Design review of an antibody Fv against a chagasin domain protein

The starting design is an antibody Fv modelled against a proteinase inhibitor I42 chagasin domain-containing protein from the Bacteroidota/Chlorobiota group. Its heavy chain (HC) sits at the end of a target helix, and its light chain (LC) covers the following loop and nearby strands. All structures and binding effects here are predictions, not experimental findings.

Starting design: VH: EVQLQESGPSLVKPSQTLSLTCSVTGDSITSDAWSWIRKFPGNKLEYMGYINYKGNTYYHPSLKSRISITRDTSKNQHYLQLSSVTTEDTATYYCANLFKGYWGEGTLVTVSA VL: DIVLTQSPATLSVTPGDSVSLSCRASQSVDSQLHWYQQKSHESPRLLIKYYLFRVSGIPSRFSGSGSGTDFTLSINSVETEDFGMYFCQQGFDVPFTFGGGTKLEIK

Target: MENIFTISIDDIKSLMNSDKKEFVVYKNQYKKLKISSTLSPKTTGVMIWKKSQYELMLNCSRQGGCGAKSLNLNFSLGDNFYLFDIKDFNIGSYKILYSVKDDEMIVFDLLVK

Folding the sequences together gives this model.
């Protein structure tokens, strides 16, 4: 039995705008991070940023440009999920962007402890 | 609800200075960076430069001796000046917020004797 | 400067066809590759930001994929309103640059 921390995109979509969209994962309790959805993987995507780089990227608009970088983490792709090794994350704060169907991008926080 | 509108002369003689105004409504120009882009005959787009939220500018190296971008925050306008124009400067000129994807309608400027 | 090379230059298709447009960068632009549509006599319209994320109001038949230097815009079942020019644009490093465009036209 693997220790898998699961984030369901469908559950996040049911949250009200005022609800906190933050998840906390402890590296000593979980081996895998699973992000799952009912959508086909070929119509969705995922992008991961260190929080500091995400904030730099947002500030680029005001400044006119900068070289902010997302993370290029390895993952396994299943029928309706992305699977990451928790050990590939350093301790810290992350922004996760998930592409869903029509007119929605879901942004949520991940805190790795 | 953010709208951008270019204004200025449609015909400029060689060696003169091209002067354009971008009027912005629905947002303050001091909250973001604002760019000028031009489209040549044949559909080639060229980024010309920006003025950022602090009033600092960036200019494309090929234009830096001839270009000036300024603003008037009380009028919520920014301005393009391109000196010593030639017929090769004939293009449709756009003002834009490039990172948010807001573009003006564009204005054709013809440089002709 | 980062050069963006788009191919093909022209696509002639019948409504209902599915197409893919290519954009290749001369060096990595990370995730900062964006797709625009420009119809005749209109301003550019942002379709896809950060190569992957469809802008609000853009139909689901538009999708983006790629990484680093190789990017694709896909249109599933082209509609008559989709004909026009398509440009990629990198926002990673100044000067920001645009591809030469792909013209999507009716056969």

Numbering is sequential along each chain. Binder residues carry HC or LC, and the rest are the target's. HC D32, A33, Y50, N52, Y53 and F99 gather around target residues S61 to G64, often hydrogen bonding to the backbone. LC D30, Q32, F92 and F96 follow the target loop from G64 to S70, while CDR-L2 meets M57 and the strand surface around M47.

Once HC A33N is introduced, the binder is predicted to bind far more weakly. The alanine shares a backbone-to-backbone hydrogen bond with S61, and the variant has no reliable pose to compare with it. A larger, polar side chain may not fit where the two backbones come so close.

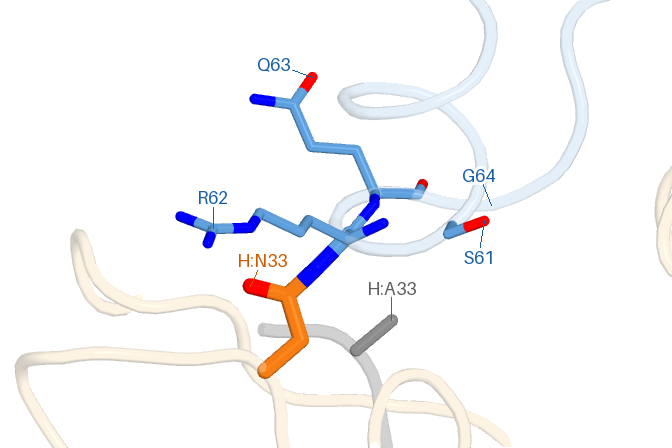
HC A33N beside target S61 to G64, with the old side chain in gray, the new one in orange and target residues in blue. In every panel, a dashed line is a polar contact in that particular model; the discussion ignores those that don't recur across predictions.

For the HC Y53S variant, the predicted affinity declines. The tyrosine lies against R62 and Q63, and its backbone bonds to that of R62. With serine, the binder cannot be placed with confidence. Serine could still make the backbone bond, so the missing ring is the likelier cause.

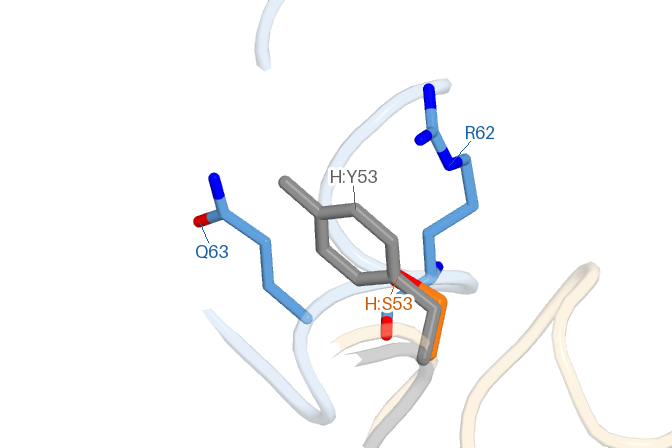
HC Y53S with target R62 and Q63, the variant overlaid on the earlier pose.

In the modelled complex, HC D32S is an affinity-neutral change. Aspartate hydrogen bonds to S61 and rests against it, whereas serine bonds to the S61 backbone. One polar contact apparently stands in for the other, and the negative charge seems dispensable. The change is not kept.

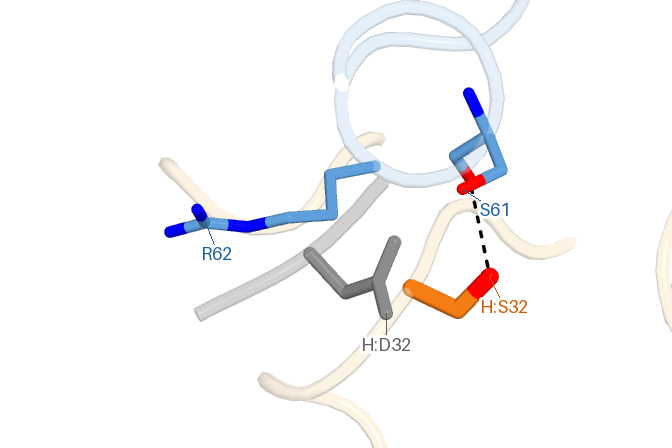
HC D32S beside target S61 and R62.

LC V55H is expected to leave the binder on par with the working design, which is still the starting sequence. Neither valine nor histidine keeps a lasting contact with the target, which probably explains the indifference of this CDR-L2 position. Valine stays.

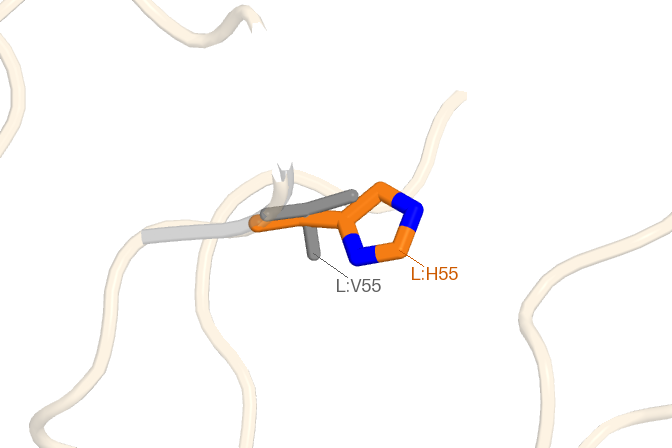
LC V55H, with no target residue near enough to draw.

With HC Y50F, the design becomes a weaker binder in the prediction. Tyrosine contacts Q63 and G64 and hydrogen bonds to the Q63 backbone, while the variant's pose is uncertain. Phenylalanine lacks only the hydroxyl, which suggests that this group's bond helps hold the end of the helix.

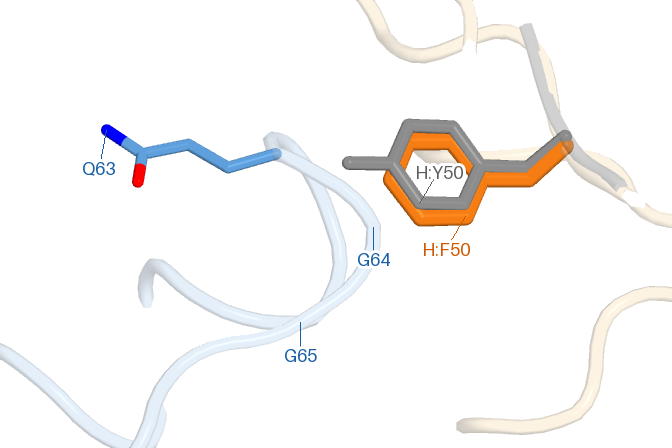
HC Y50F with target Q63, G64 and G65, the variant overlaid on the earlier pose.

For the LC F53D variant, the computed affinity falls sharply. Phenylalanine covers a largely hydrophobic patch made of M47, L97, S99 and M105, and no dependable pose emerges with aspartate. A short, charged side chain would both give up that packing and be costly to bury there. The starting design remains the working design.

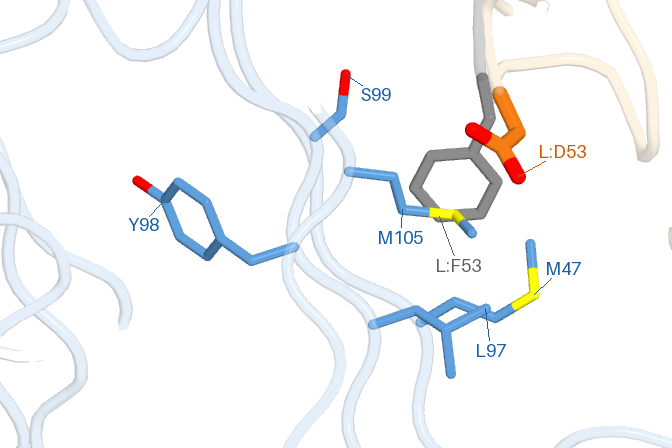
LC F53D with target M47, L97, S99 and M105, the variant overlaid on the earlier pose.

LC D30E is predicted to be an affinity-neutral change. Aspartate lies against K69 and hydrogen bonds to the backbone and side chain of S70. The longer glutamate keeps only the K69 contact, so the aspartate's bonds may bring little net benefit. Glutamate is not adopted.

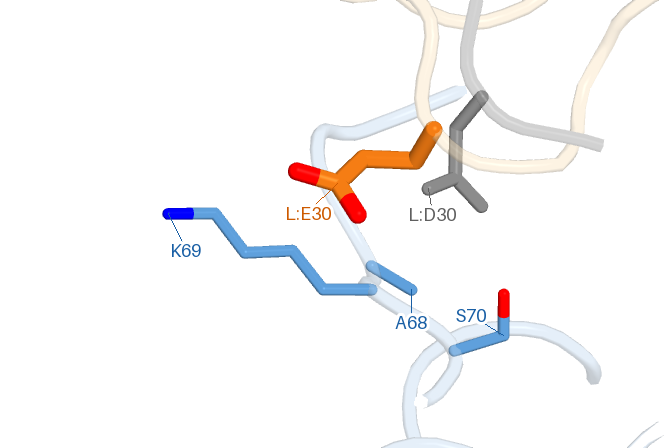
LC D30E beside target A68, K69 and S70.

HC D32Q gives what is expected to be a better binder than the working design. Glutamine hydrogen bonds to S61 and presses against it just as aspartate does, so the contacts do not explain the gain. The change is carried forward.

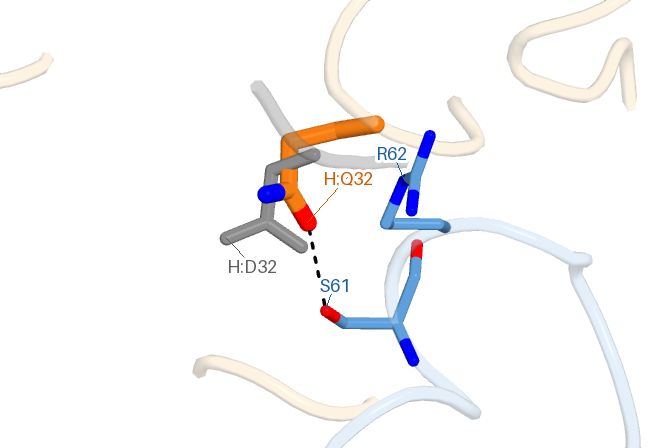
HC D32Q beside target S61 and R62.

Once HC A33L is introduced, modelled binding weakens. Leucine reaches R62 and Q63, but the backbone bond to S61 disappears. HC Q32 also loses its hold on S61, and LC F96 parts from G64. As with asparagine, extra bulk seems to disturb a close fit, and alanine stays.

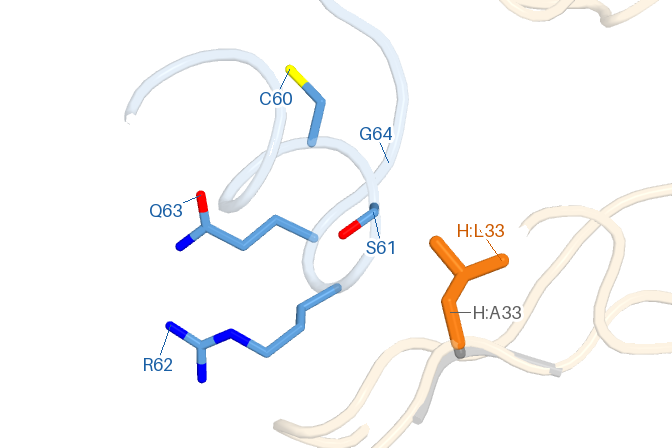
HC A33L with target C60 to G64, the old binder overlaid on the new pose.

For the HC K100T variant, the predicted affinity holds steady. This CDR-H3 lysine leans on S61, while threonine makes no persistent contact with the target. The lysine's contact therefore appears to contribute little, and the working design is unchanged.

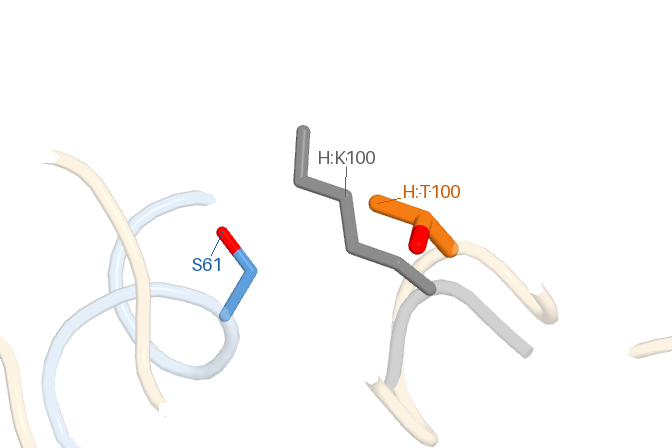
HC K100T beside target S61.

In the computed complex, HC S31R is neutral for affinity. Serine and arginine both only graze R62, although the variant loses the packing of HC Q32 against S61. The position probably lies too near the rim for size or charge to matter much. Serine is retained.

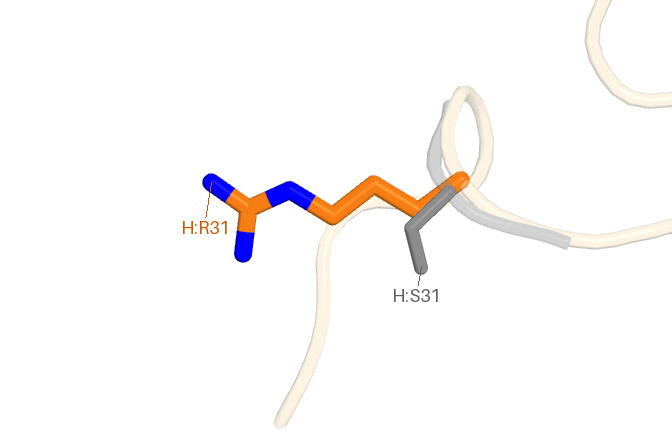
HC S31R, with no target residue near enough to draw.

LC D30N is predicted to bind better than the working design. Asparagine keeps the K69 contact and the bond to the S70 backbone, and restores the bond to the S70 side chain, which the starting design has but the working design lacks. Elsewhere, LC R54 meets D103 in a salt bridge. An amide can both donate and accept hydrogen bonds, which may suit S70, though the salt bridge could also contribute. The change joins HC D32Q.

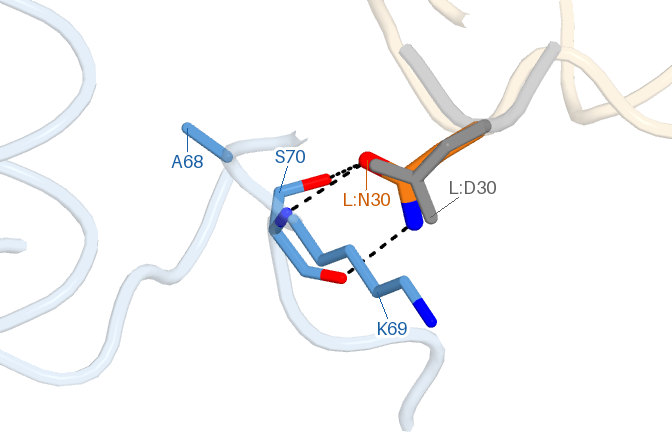
LC D30N beside target A68, K69 and S70.

When HC Q32D restores the original residue, predicted binding becomes neither tighter nor weaker. Aspartate keeps the S61 hydrogen bond and adds packing there and a bond to the R62 backbone. LC Q32 gains a bond to the C66 backbone, while LC R54 loses its contact and salt bridge with D103. These shifts may cancel, and glutamine's earlier advantage seems to depend on the surrounding sequence. Glutamine stays.

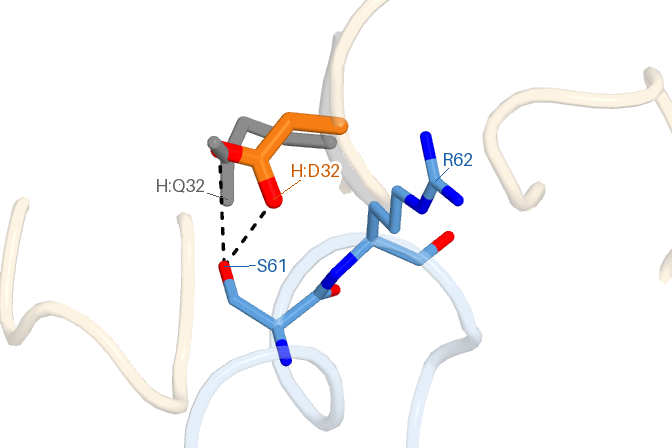
HC Q32D beside target S61 and R62.

For the HC Q32E variant, the modelled affinity is about the same. Glutamate has nearly the shape of glutamine and preserves the S61 hydrogen bond, while LC R54 loses its packing against D103. The position seems to accept neutral and acidic partners for S61 alike. The change is not kept.

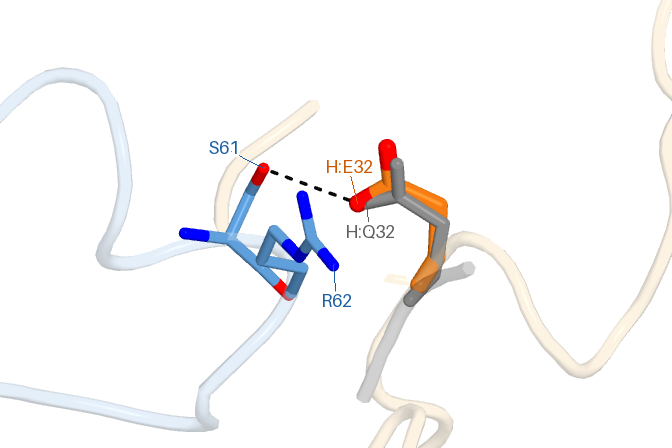
HC Q32E beside target S61 and R62.

LC Q32Y is an affinity-enhancing change in the predicted complex. Glutamine offers only a hydrogen bond to the A68 backbone. Tyrosine retains that bond and settles against W49, M57, C60, C66 and A68, although the pairing of LC R54 with D103 is lost. The ring probably fills a hydrophobic recess where strand, helix and loop meet. It enters the working design.

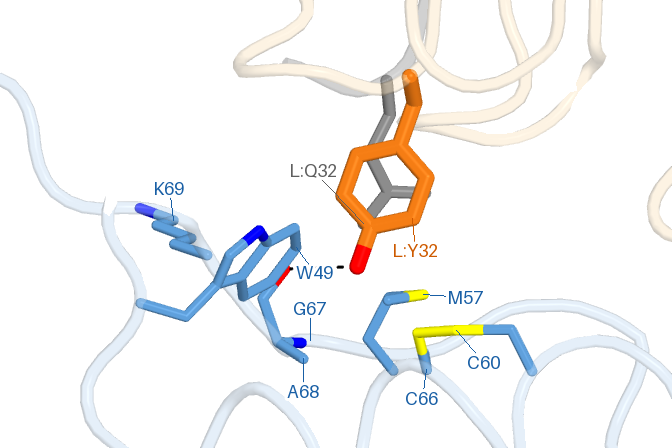
LC Q32Y among target W49, M57, C60, C66 and A68.

LC F53W is expected to make a better binder than the working design. Phenylalanine here touches M47, L97 and M105, and tryptophan keeps L97 and M105. LC S31 also loses contact with M47, while LC N30 gains packing against S70. The broader ring may cover the remaining hydrophobic surface better, though the contacts alone do not show why it helps. Tryptophan is carried forward.

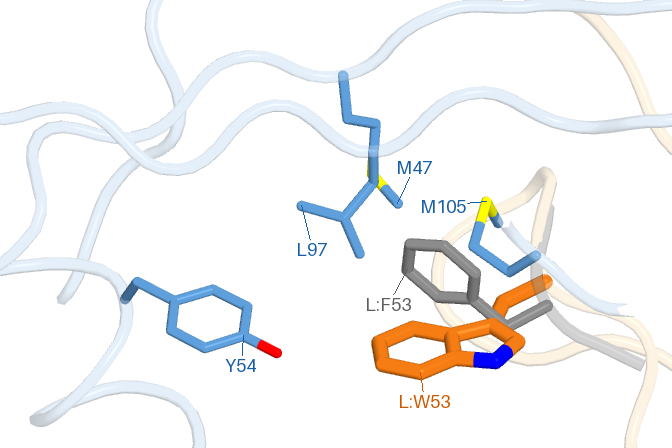
LC F53W beside target M47, Y54, L97 and M105.

Once LC F96Y is introduced, the binder is predicted to be neither stronger nor weaker. Packing against G64 gives way to a hydrogen bond with its backbone. Meanwhile, HC A33 loses contact with R62 and HC N97 loses its bond to the S61 backbone, which may offset the new bond. Phenylalanine stays.

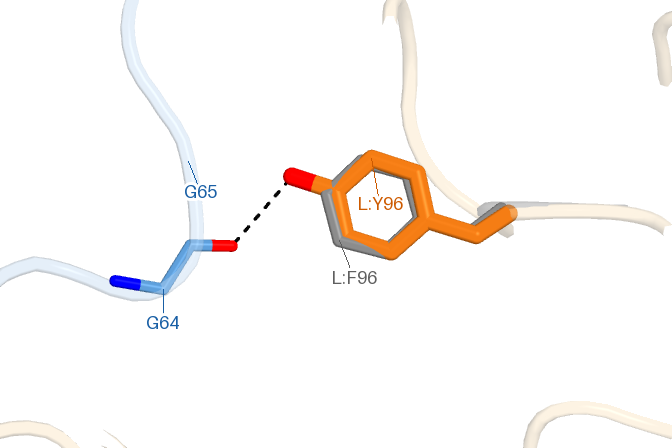
LC F96Y beside target G64 and G65.

The best design overall combines HC D32Q with LC D30N/Q32Y/F53W. It is predicted to bind far better than the starting design, and its interface is modelled with confidence.

Final design: VH: EVQLQESGPSLVKPSQTLSLTCSVTGDSITSQAWSWIRKFPGNKLEYMGYINYKGNTYYHPSLKSRISITRDTSKNQHYLQLSSVTTEDTATYYCANLFKGYWGEGTLVTVSA VL: DIVLTQSPATLSVTPGDSVSLSCRASQSVNSYLHWYQQKSHESPRLLIKYYLWRVSGIPSRFSGSGSGTDFTLSINSVETEDFGMYFCQQGFDVPFTFGGGTKLEIK

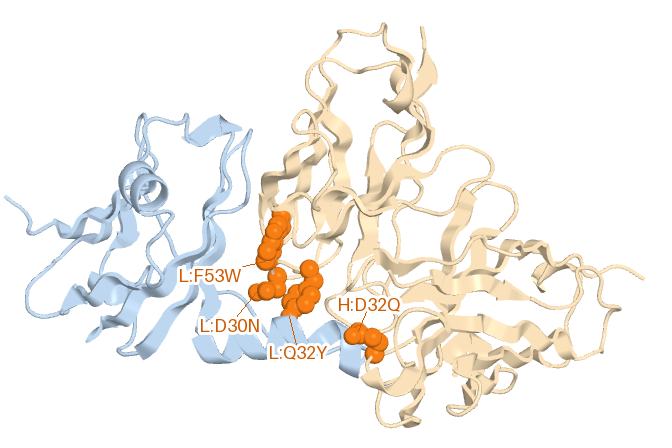
The final complex, with the target in pale blue, the binder in pale orange and side chains that differ from the start as orange spheres.

The predictions favor a close, hydrogen-bonded fit at the end of the target helix, from S61 to G64. That means a small residue at HC 33, where alanine does better than asparagine or leucine, and tyrosines at HC 50 and HC 53, apparently for the hydroxyl of the first and the ring of the second. HC N52 also bonds to this stretch, though no variant tests it. HC 32 takes a polar side chain that can bond to S61, with glutamine preferred in one background and matched by aspartate and glutamate in another.

On the light chain, the predictions favor large aromatics against the target's hydrophobic surfaces: tyrosine at LC 32, beside W49, C66 and A68, and tryptophan at LC 53, over L97 and M105. Next to K69 and S70, they prefer asparagine to an acid at LC 30. The changes tried at HC 31, HC 100, LC 55 and LC 96 make little predicted difference. The ones to avoid are added bulk at HC 33, loss of the HC Y50 hydroxyl or the HC Y53 ring, and a short acidic residue at LC 53.